User: The target is Archease.

Target sequence: MPFRYLPHTADAEFIAEGNSWEEVFSESAKAMLSIMCDLKRVEGKIEKEIELKAKSREDLLHDFLDELLYIFETENLIFKEFKLEIEDTRLRCKCYGERFDPKKHEAGGLVKAVTYHNLKTWEERGKKFARVVLDL

Starting minibinder: GREALEKIRDKAKEGLEKKEPGKPLRILVPVPKRIKDIYSAEEIADFLESNGLYVASYGRMKDRVALNVAFKGQPEPENYATVHVIFRDQ

Co-folded model of the target and the binder:
């Protein structure tokens, strides 16, 4: 047999946009978390606070998303709303959501990791953007 | 105090020696809860950077500090591991 294909793992890629970096980070979080459930069904009953500092905006975005994924995996909490303050590469976020309930929230796929692959933030024509690849 | 910093450093280096580029790695380091009142996340990061590690980022949560680290001289993201310093009572 000259060759064979190996099982393929799916990745997800999204581009988020906004008028501020706070909006871009918020939309990035929603894009990632929407893979795992229907965020419209999530209620903002519980607040968690996250503080981050990084050497680049790309690292800051990665860490923000990774922290949300870590909280989901370790505390069974899913968030729908993010009140972000970003100054340079410092981030503070109040995240609102609730305990994850697969039936209530219509559980979807699983996000295995937030990758650094093709991770980019940029500005174009007065708008701000981020591209993220997730390992599913 | 200082024993906790040394534990964090040693566990980070031990994990990084096993790190495969491009594959996520989380390193969990439980330390006594009192340590969160002794060292800030920045002080932990500074200690690691003074001890042969590159710290790309760090964050503080109520009972945890998370840091993305690599060996000094390997600042590319494919080399990062995430160290979770977990403040808990024994």
């Amino acid at each position: 047999m000259p060759f064979r294909y190996l099982p393929h793992t799916a990745d997800a890629e999204f581009i988020a946009e906004g008028n501020s970096w706070e909006e871009v980070f918020s939309e990035s979080a929603k894009a990632m978390l929407s893979i795992m459930c229907d965020l419209k069904r999530v209620e903002g009953k519980i607040e968690k606070e996250i503080e981050l500092k990084a050497k680049s905006r790309e690292d800051l975005l990665h860490d923000f998303l990774d922290e949300l994924l870590y909280i989901f995996e370790t505390e069974n909490l899913i968030f729908k709303e993010f009140k972000l303050e970003i100054e340079d590469t410092r981030l503070r976020c109040k995240c609102y959501g609730e305990r994850f309930d697969p039936k209530k929230h219509e559980a979807g796929g699983l996000v295995k990791a937030v990758t650094y692959h093709n991770l980019k933030t940029w500005e174009e024509r007065g708008k701000k953007f981020a591209r993220v690849v997730l390992d599913l | 105090g200082r024993e906790a910093l040394e534990k964090i450093r040693d566990k980070a280096k031990e994990g990084l020696e096993k790190k495969e580029p491009g594959k996520p790695l989380r390193i969990l380091v439980p330390v006594p809860k009192r340590i969160k009142d002794i060292y800030s996340a920045e002080e932990i990061a500074d200690f690691l950077e003074s001890n042969g590690l590159y710290v790309a980022s760090y964050g503080r949560m109520k009972d945890r500090v998370a840091l993305n680290v690599a060996f000094k001289g390997q600042p590319e993201p494919e080399n990062y591991a995430t160290v979770h310093v977990i403040f808990r009572d024994q």

Every structure and binding outcome here comes from prediction, with nothing measured.

The binder's strand residue Gly59 only grazes the target's Glu51 and Leu52. If we introduce G59A, should we expect the binder to improve?

Model: No, expect no meaningful change. The variant has no reliable pose, so the methyl group's fit is uncertain. The starting design remains the current lead.

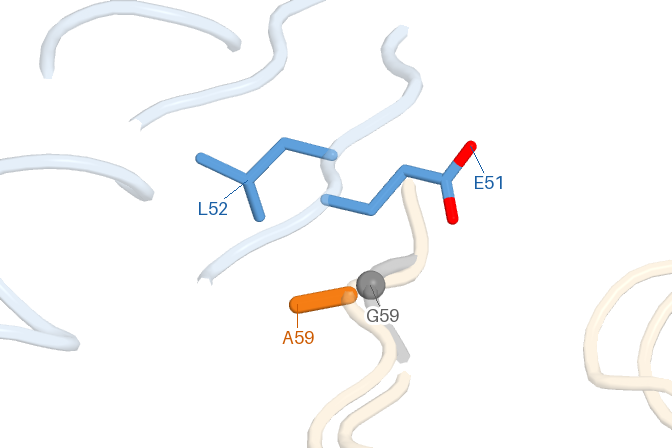
G59A beside target Glu51 and Leu52, with the old side chain gray, the new one orange and target residues blue. Throughout, dashed lines are the polar contacts of just the one model drawn; the description keeps to bonds found in a majority of the models.

User: The binder's His84, on a strand, rests against the target's helical Tyr70. Is H84I a predicted upgrade?

Model: No, it's a sideways move, and His84 stays. Isoleucine also packs against Tyr70, suggesting that either a ring or a branched hydrocarbon can serve here. Binder Arg64 gains a salt bridge to target Glu75, without apparent benefit.

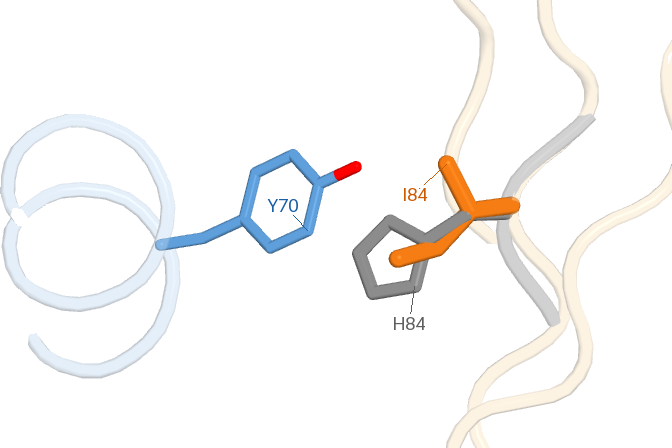
H84I with target Tyr70.

User: That strand residue, Arg64, forms a salt bridge with target Glu67 and lies against Tyr70. Which way does predicted affinity move with R64N?

Model: Downward, so the edit is dropped. The shorter asparagine may reach the target's helix less well, but no dependable pose emerges to check that.

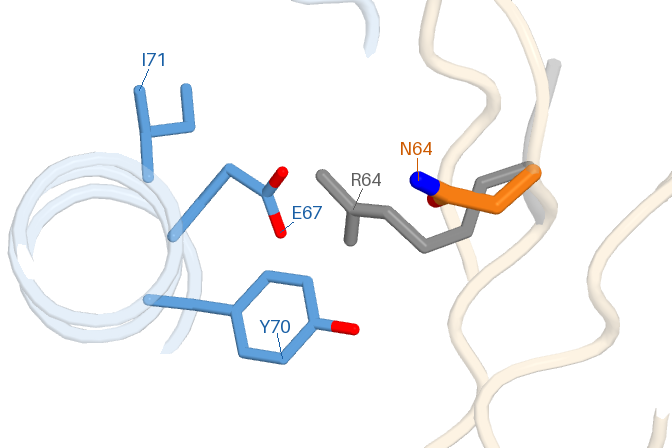
R64N with target Glu67, Tyr70 and Ile71.

User: In a binder loop, Tyr80 packs against the target's Tyr116. Does the Y80N variant lose predicted affinity?

Model: No, affinity is expected to hold, and the current lead stands. Asn80 hardly reaches Tyr116, but binder Asn68 now hydrogen-bonds to that tyrosine, and binder Pro24 meets target Ala113. These may offset the lost packing, or the ring may have contributed little.

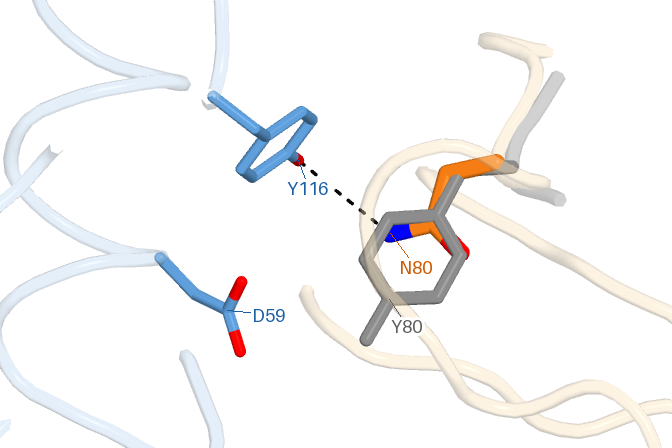
Y80N with target Asp59 and Tyr116.

User: Back to binder Arg64, which contacts target Glu67 and Tyr70. Is the R64E variant predicted to bind more strongly than the current lead?

Model: No, about equally, so Arg64 stays. Glu64 still packs against Tyr70 but puts a negative charge near Glu67. Since reversing the charge is tolerated, the packing may matter more than the salt bridge.

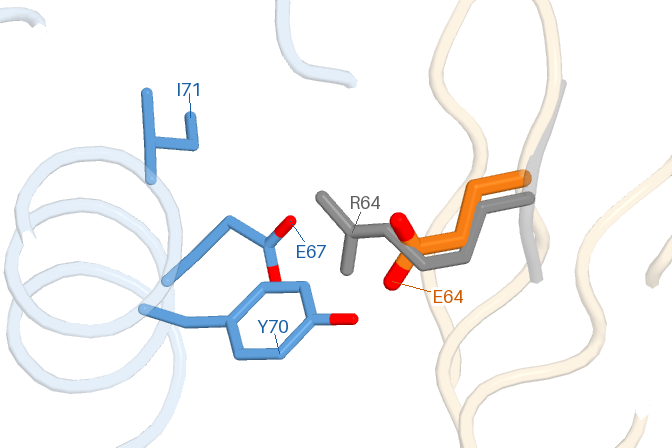
R64E with target Glu67, Tyr70 and Ile71.

User: If we introduce G59I, where the binder's glycine just brushes target Glu51 and Leu52, should we expect an improvement?

Model: No, expect a decline, and Gly59 is retained. There is no trustworthy pose. Plausibly, the space beside the target's strand can take alanine's methyl but not a bulky, branched side chain.

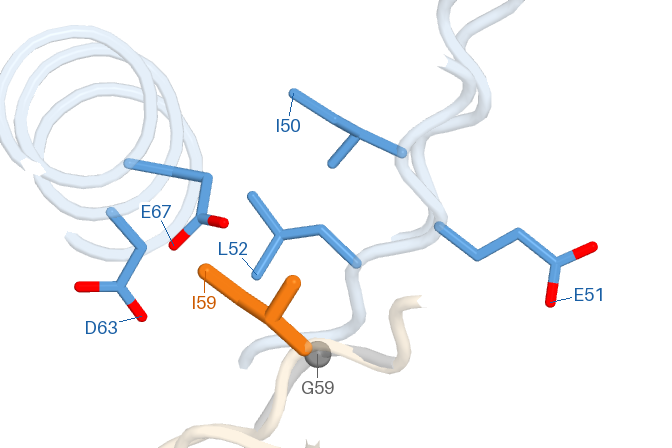
G59I with target Ile50, Glu51, Leu52, Asp63 and Glu67.

User: Is R64K, replacing the binder arginine that sits against target Glu67 and Tyr70, a predicted upgrade?

Model: No, it's a downgrade and is set aside. The pose is too uncertain to explain why. Lysine keeps the positive charge yet fares worse, while glutamate holds level, so charge alone cannot account for this position.

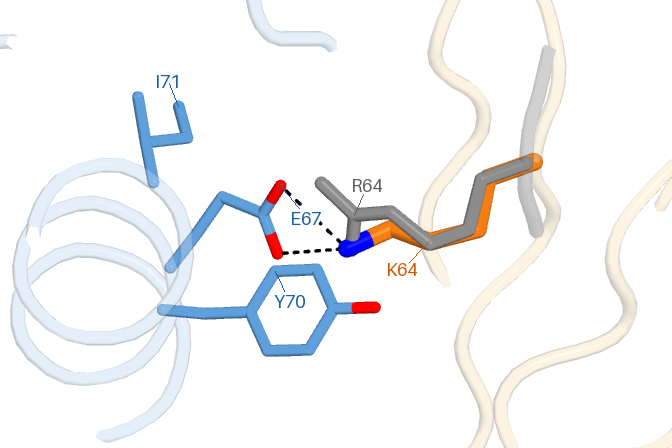
R64K with target Glu67, Tyr70 and Ile71.

User: The binder's strand residue Tyr58 makes a backbone-to-backbone hydrogen bond with target Lys53 and packs against it. Where does predicted affinity go with Y58E?

Model: Sharply upward, and this variant becomes the current lead. Glu58 keeps the same hydrogen bond and packing. An acid could suit the neighboring lysine, but no salt bridge appears between them, so the contacts leave the size of the gain unexplained.

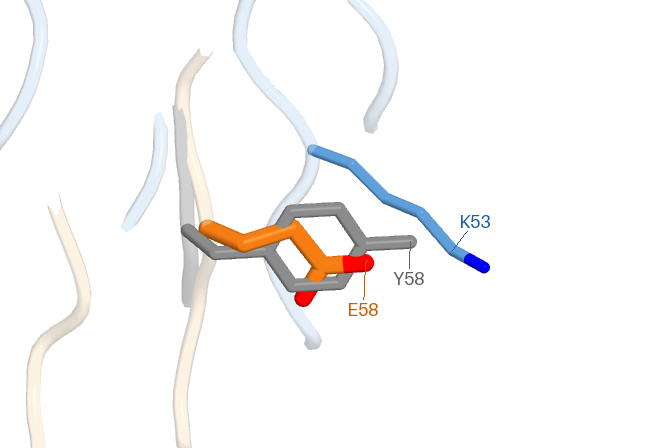
Y58E with target Lys53.

User: Leu28, on the binder's first strand, makes only glancing contact with target Tyr70. Does the L28H variant lose predicted affinity?

Model: No, it gains, and L28H joins Y58E in the current lead. His28 both packs against Tyr70 and hydrogen-bonds to it. A compact ring with polar nitrogens probably suits a tyrosine, which offers a flat face and a hydroxyl. Binder Glu58 also forms a salt bridge with target Lys53, which may contribute.

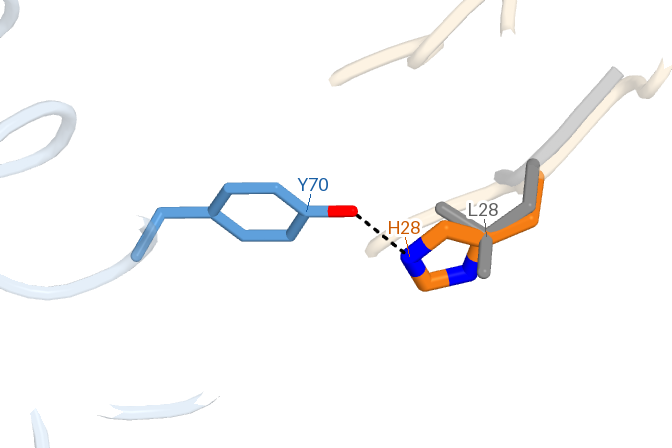
L28H with target Tyr70.

User: The binder's Tyr80 still leans on target Tyr116. Is the Y80R variant a stronger predicted binder?

Model: Yes, stronger, so the current lead now carries L28H/Y58E/Y80R. Arg80 trades the ring contact for a salt bridge with target Asp59. Binder Asn68 gains packing against target Asp63 and a hydrogen bond to Tyr116, while the Glu58 salt bridge to Lys53 disappears. Reaching Asp59 is the likelier source of the gain, since Y80N produces that Asn68 hydrogen bond without a predicted benefit.

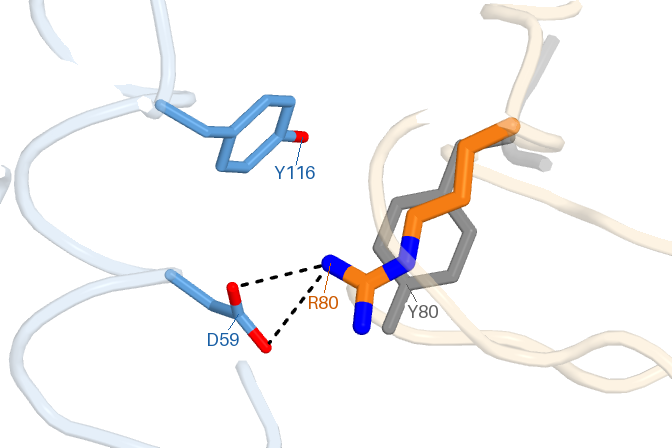
Y80R with target Asp59 and Tyr116.

User: If we introduce R80E, where the binder's arginine pairs with target Asp59, should we expect an improvement?

Model: No, expect a steep decline, and Arg80 stays. Glu80 pairs with target Lys55 instead, and binder Glu49 loses its own salt bridge to that lysine. Binder Asn68 also loses its Asp63 packing and Tyr116 hydrogen bond. The new acid seems to give up Asp59 only to compete for a partner already taken.

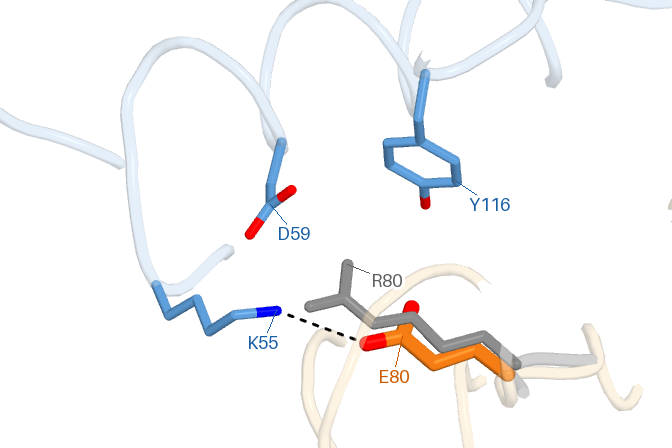
R80E with target Lys55, Asp59 and Tyr116.

User: The binder's strand residue Met61 packs against target Ile50 and Glu67 in the current lead. Is M61H a predicted upgrade?

Model: No, it's a large downgrade and is discarded. His61 touches both residues and even adds a hydrogen bond to Glu67, so no lost contact explains this. A rigid, polar ring may fit poorly beside the hydrophobic Ile50, at a cost the hydrogen bond cannot repay.

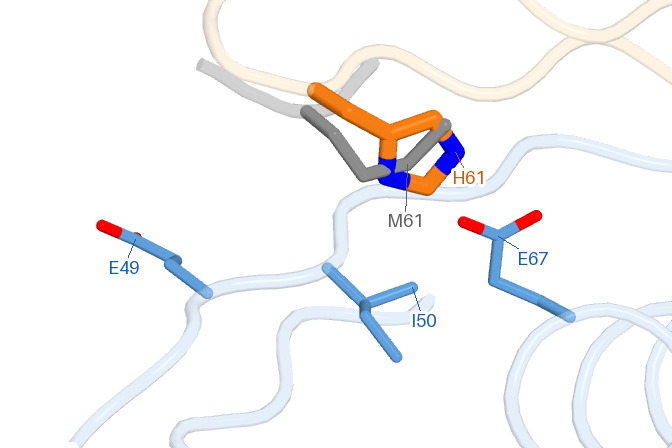
M61H with target Glu49, Ile50 and Glu67.

User: Binder Glu58 holds target Lys53 through a backbone hydrogen bond and packing. Which direction does predicted affinity move with the reversion E58Y?

Model: It stays put, and the current lead keeps Glu58. Tyrosine makes the same two contacts. Glutamate's earlier advantage does not show with His28 and Arg80 present, so it may depend on the rest of the binder, though the contacts don't reveal how.

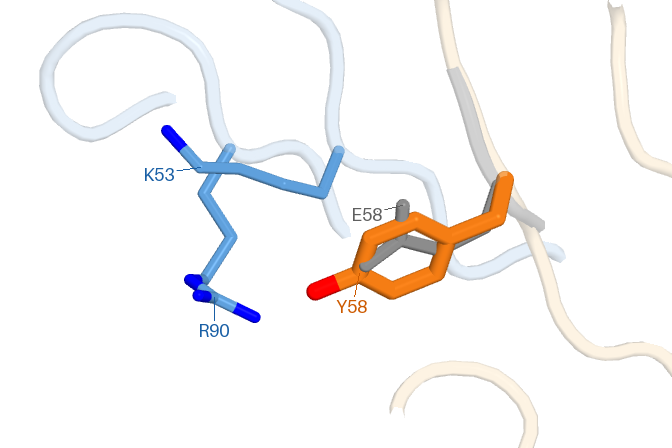
E58Y with target Lys53 and Arg90.

User: Does E58G, at that same binder residue lying against target Lys53, lose predicted affinity?

Model: Yes, a great deal, so it is not kept. Gly58 preserves the backbone hydrogen bond but no longer packs against Lys53. Binder Met61 also loses target Ile50, and binder Asn68 loses its Asp63 packing and Tyr116 hydrogen bond. Glutamate and tyrosine both supply a side chain to rest on the lysine, whereas flexible glycine probably loosens the strand and its neighbors.

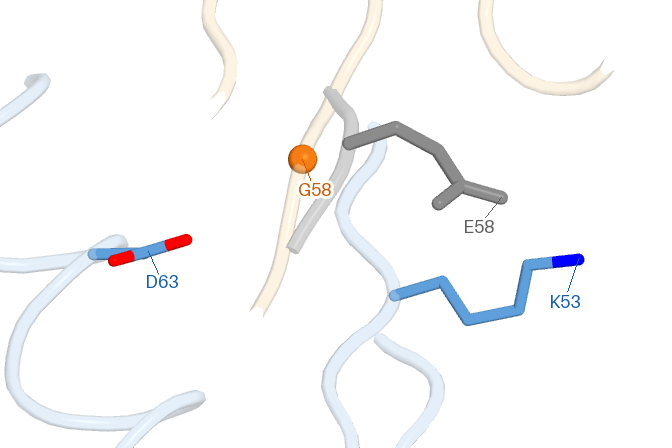
E58G with target Lys53 and Asp63.

User: The binder's His28 packs against and hydrogen-bonds to target Tyr70. Is the H28Y variant predicted to be stronger?

Model: No, much weaker, and His28 remains. Tyr28 keeps the packing but lacks the hydrogen bond, as leucine does. That suggests histidine's advantage lies in a well-placed polar atom, and the larger ring may also crowd the site.

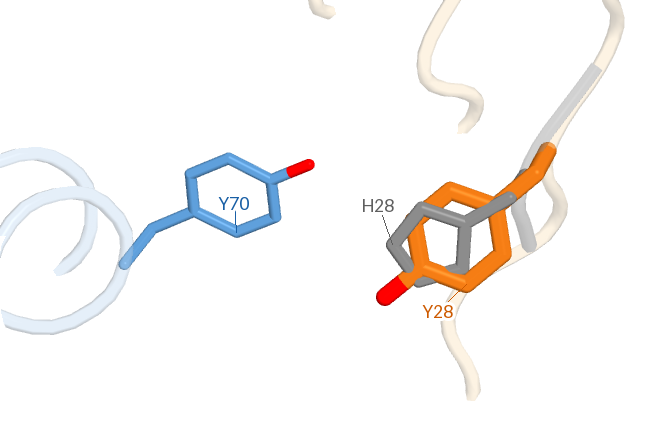
H28Y with target Tyr70.

User: If we introduce R80F, replacing the binder's salt-bridge partner for target Asp59, should we expect an improvement?

Model: No, expect a large decline, leaving the current lead unchanged. Phe80 packs against target Tyr116 much as the original tyrosine does, but the salt bridge is gone, along with binder Asn68's Asp63 packing and Tyr116 hydrogen bond. Aromatic contact appears to be a poor substitute for that network.

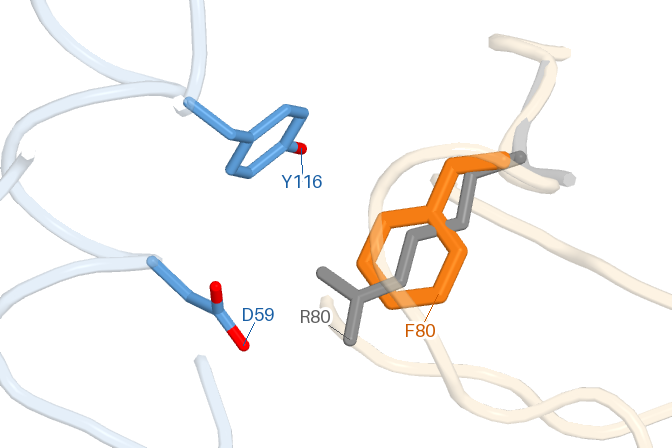
R80F with target Asp59 and Tyr116.

User: Binder Met61 sits against target Ile50 and Glu67. Is M61L a predicted upgrade?

Model: No, it's a sideways move, so Met61 stays. Leu61 keeps both contacts, and binder Ser57 gains packing against target Asp63. Taken with the histidine result, this suggests a site that prefers a nonpolar, nonaromatic side chain.

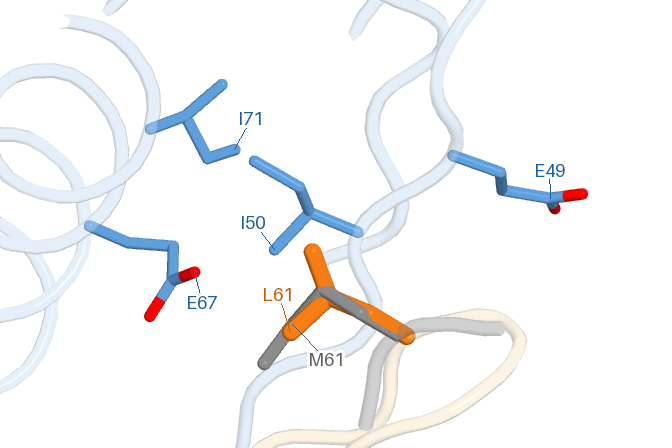
M61L with target Glu49, Ile50, Glu67 and Ile71.

User: Which design comes out best, and what does this target want from a binder?

Model: The best is L28H/Y58E/Y80R, which has a confidently modelled interface and is predicted to bind far better than the start.

Final sequence: GREALEKIRDKAKEGLEKKEPGKPLRIHVPVPKRIKDIYSAEEIADFLESNGLYVASEGRMKDRVALNVAFKGQPEPENRATVHVIFRDQ

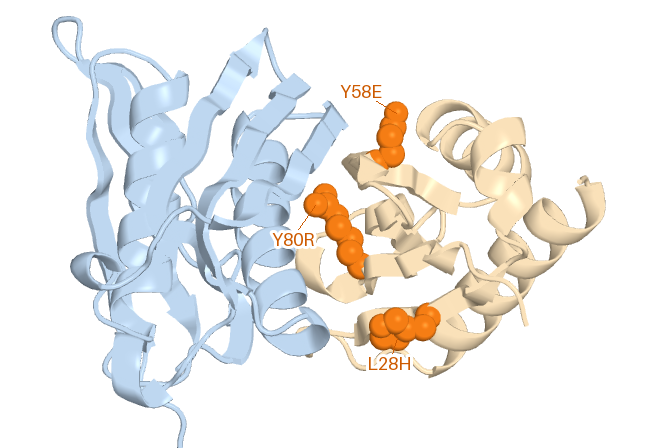
The whole final complex, with the target pale blue, the binder pale orange and side chains that differ from the start as orange spheres.

The predictions favor a binder strand, residues 55 to 60, that hydrogen-bonds along the target's backbone at Glu51, Lys53 and Lys55. On that strand, they favor glutamate or tyrosine at 58 to pack against Lys53, glycine or perhaps alanine at 59, and methionine or leucine at 61 beside Ile50.

On the target's helix, Tyr70 is surrounded by binder residues 26, 28, 64 and 84. Histidine is preferred at 28, where it adds a hydrogen bond. Histidine or isoleucine serves at 84, and arginine or glutamate at 64. Arginine is favored at 80, reaching target Asp59, with binder Asn68 contacting Asp63 and Tyr116.

Other modelled salt bridges, not probed by direct edits, link binder Arg26 to target Asp66 and Glu73, binder Glu42 to Lys53, and binder Glu49 to Lys55.

The predictions argue against tyrosine at binder position 28, glycine at 58, isoleucine at 59, histidine at 61, asparagine or lysine at 64, and an acid or aromatic ring in place of Arg80.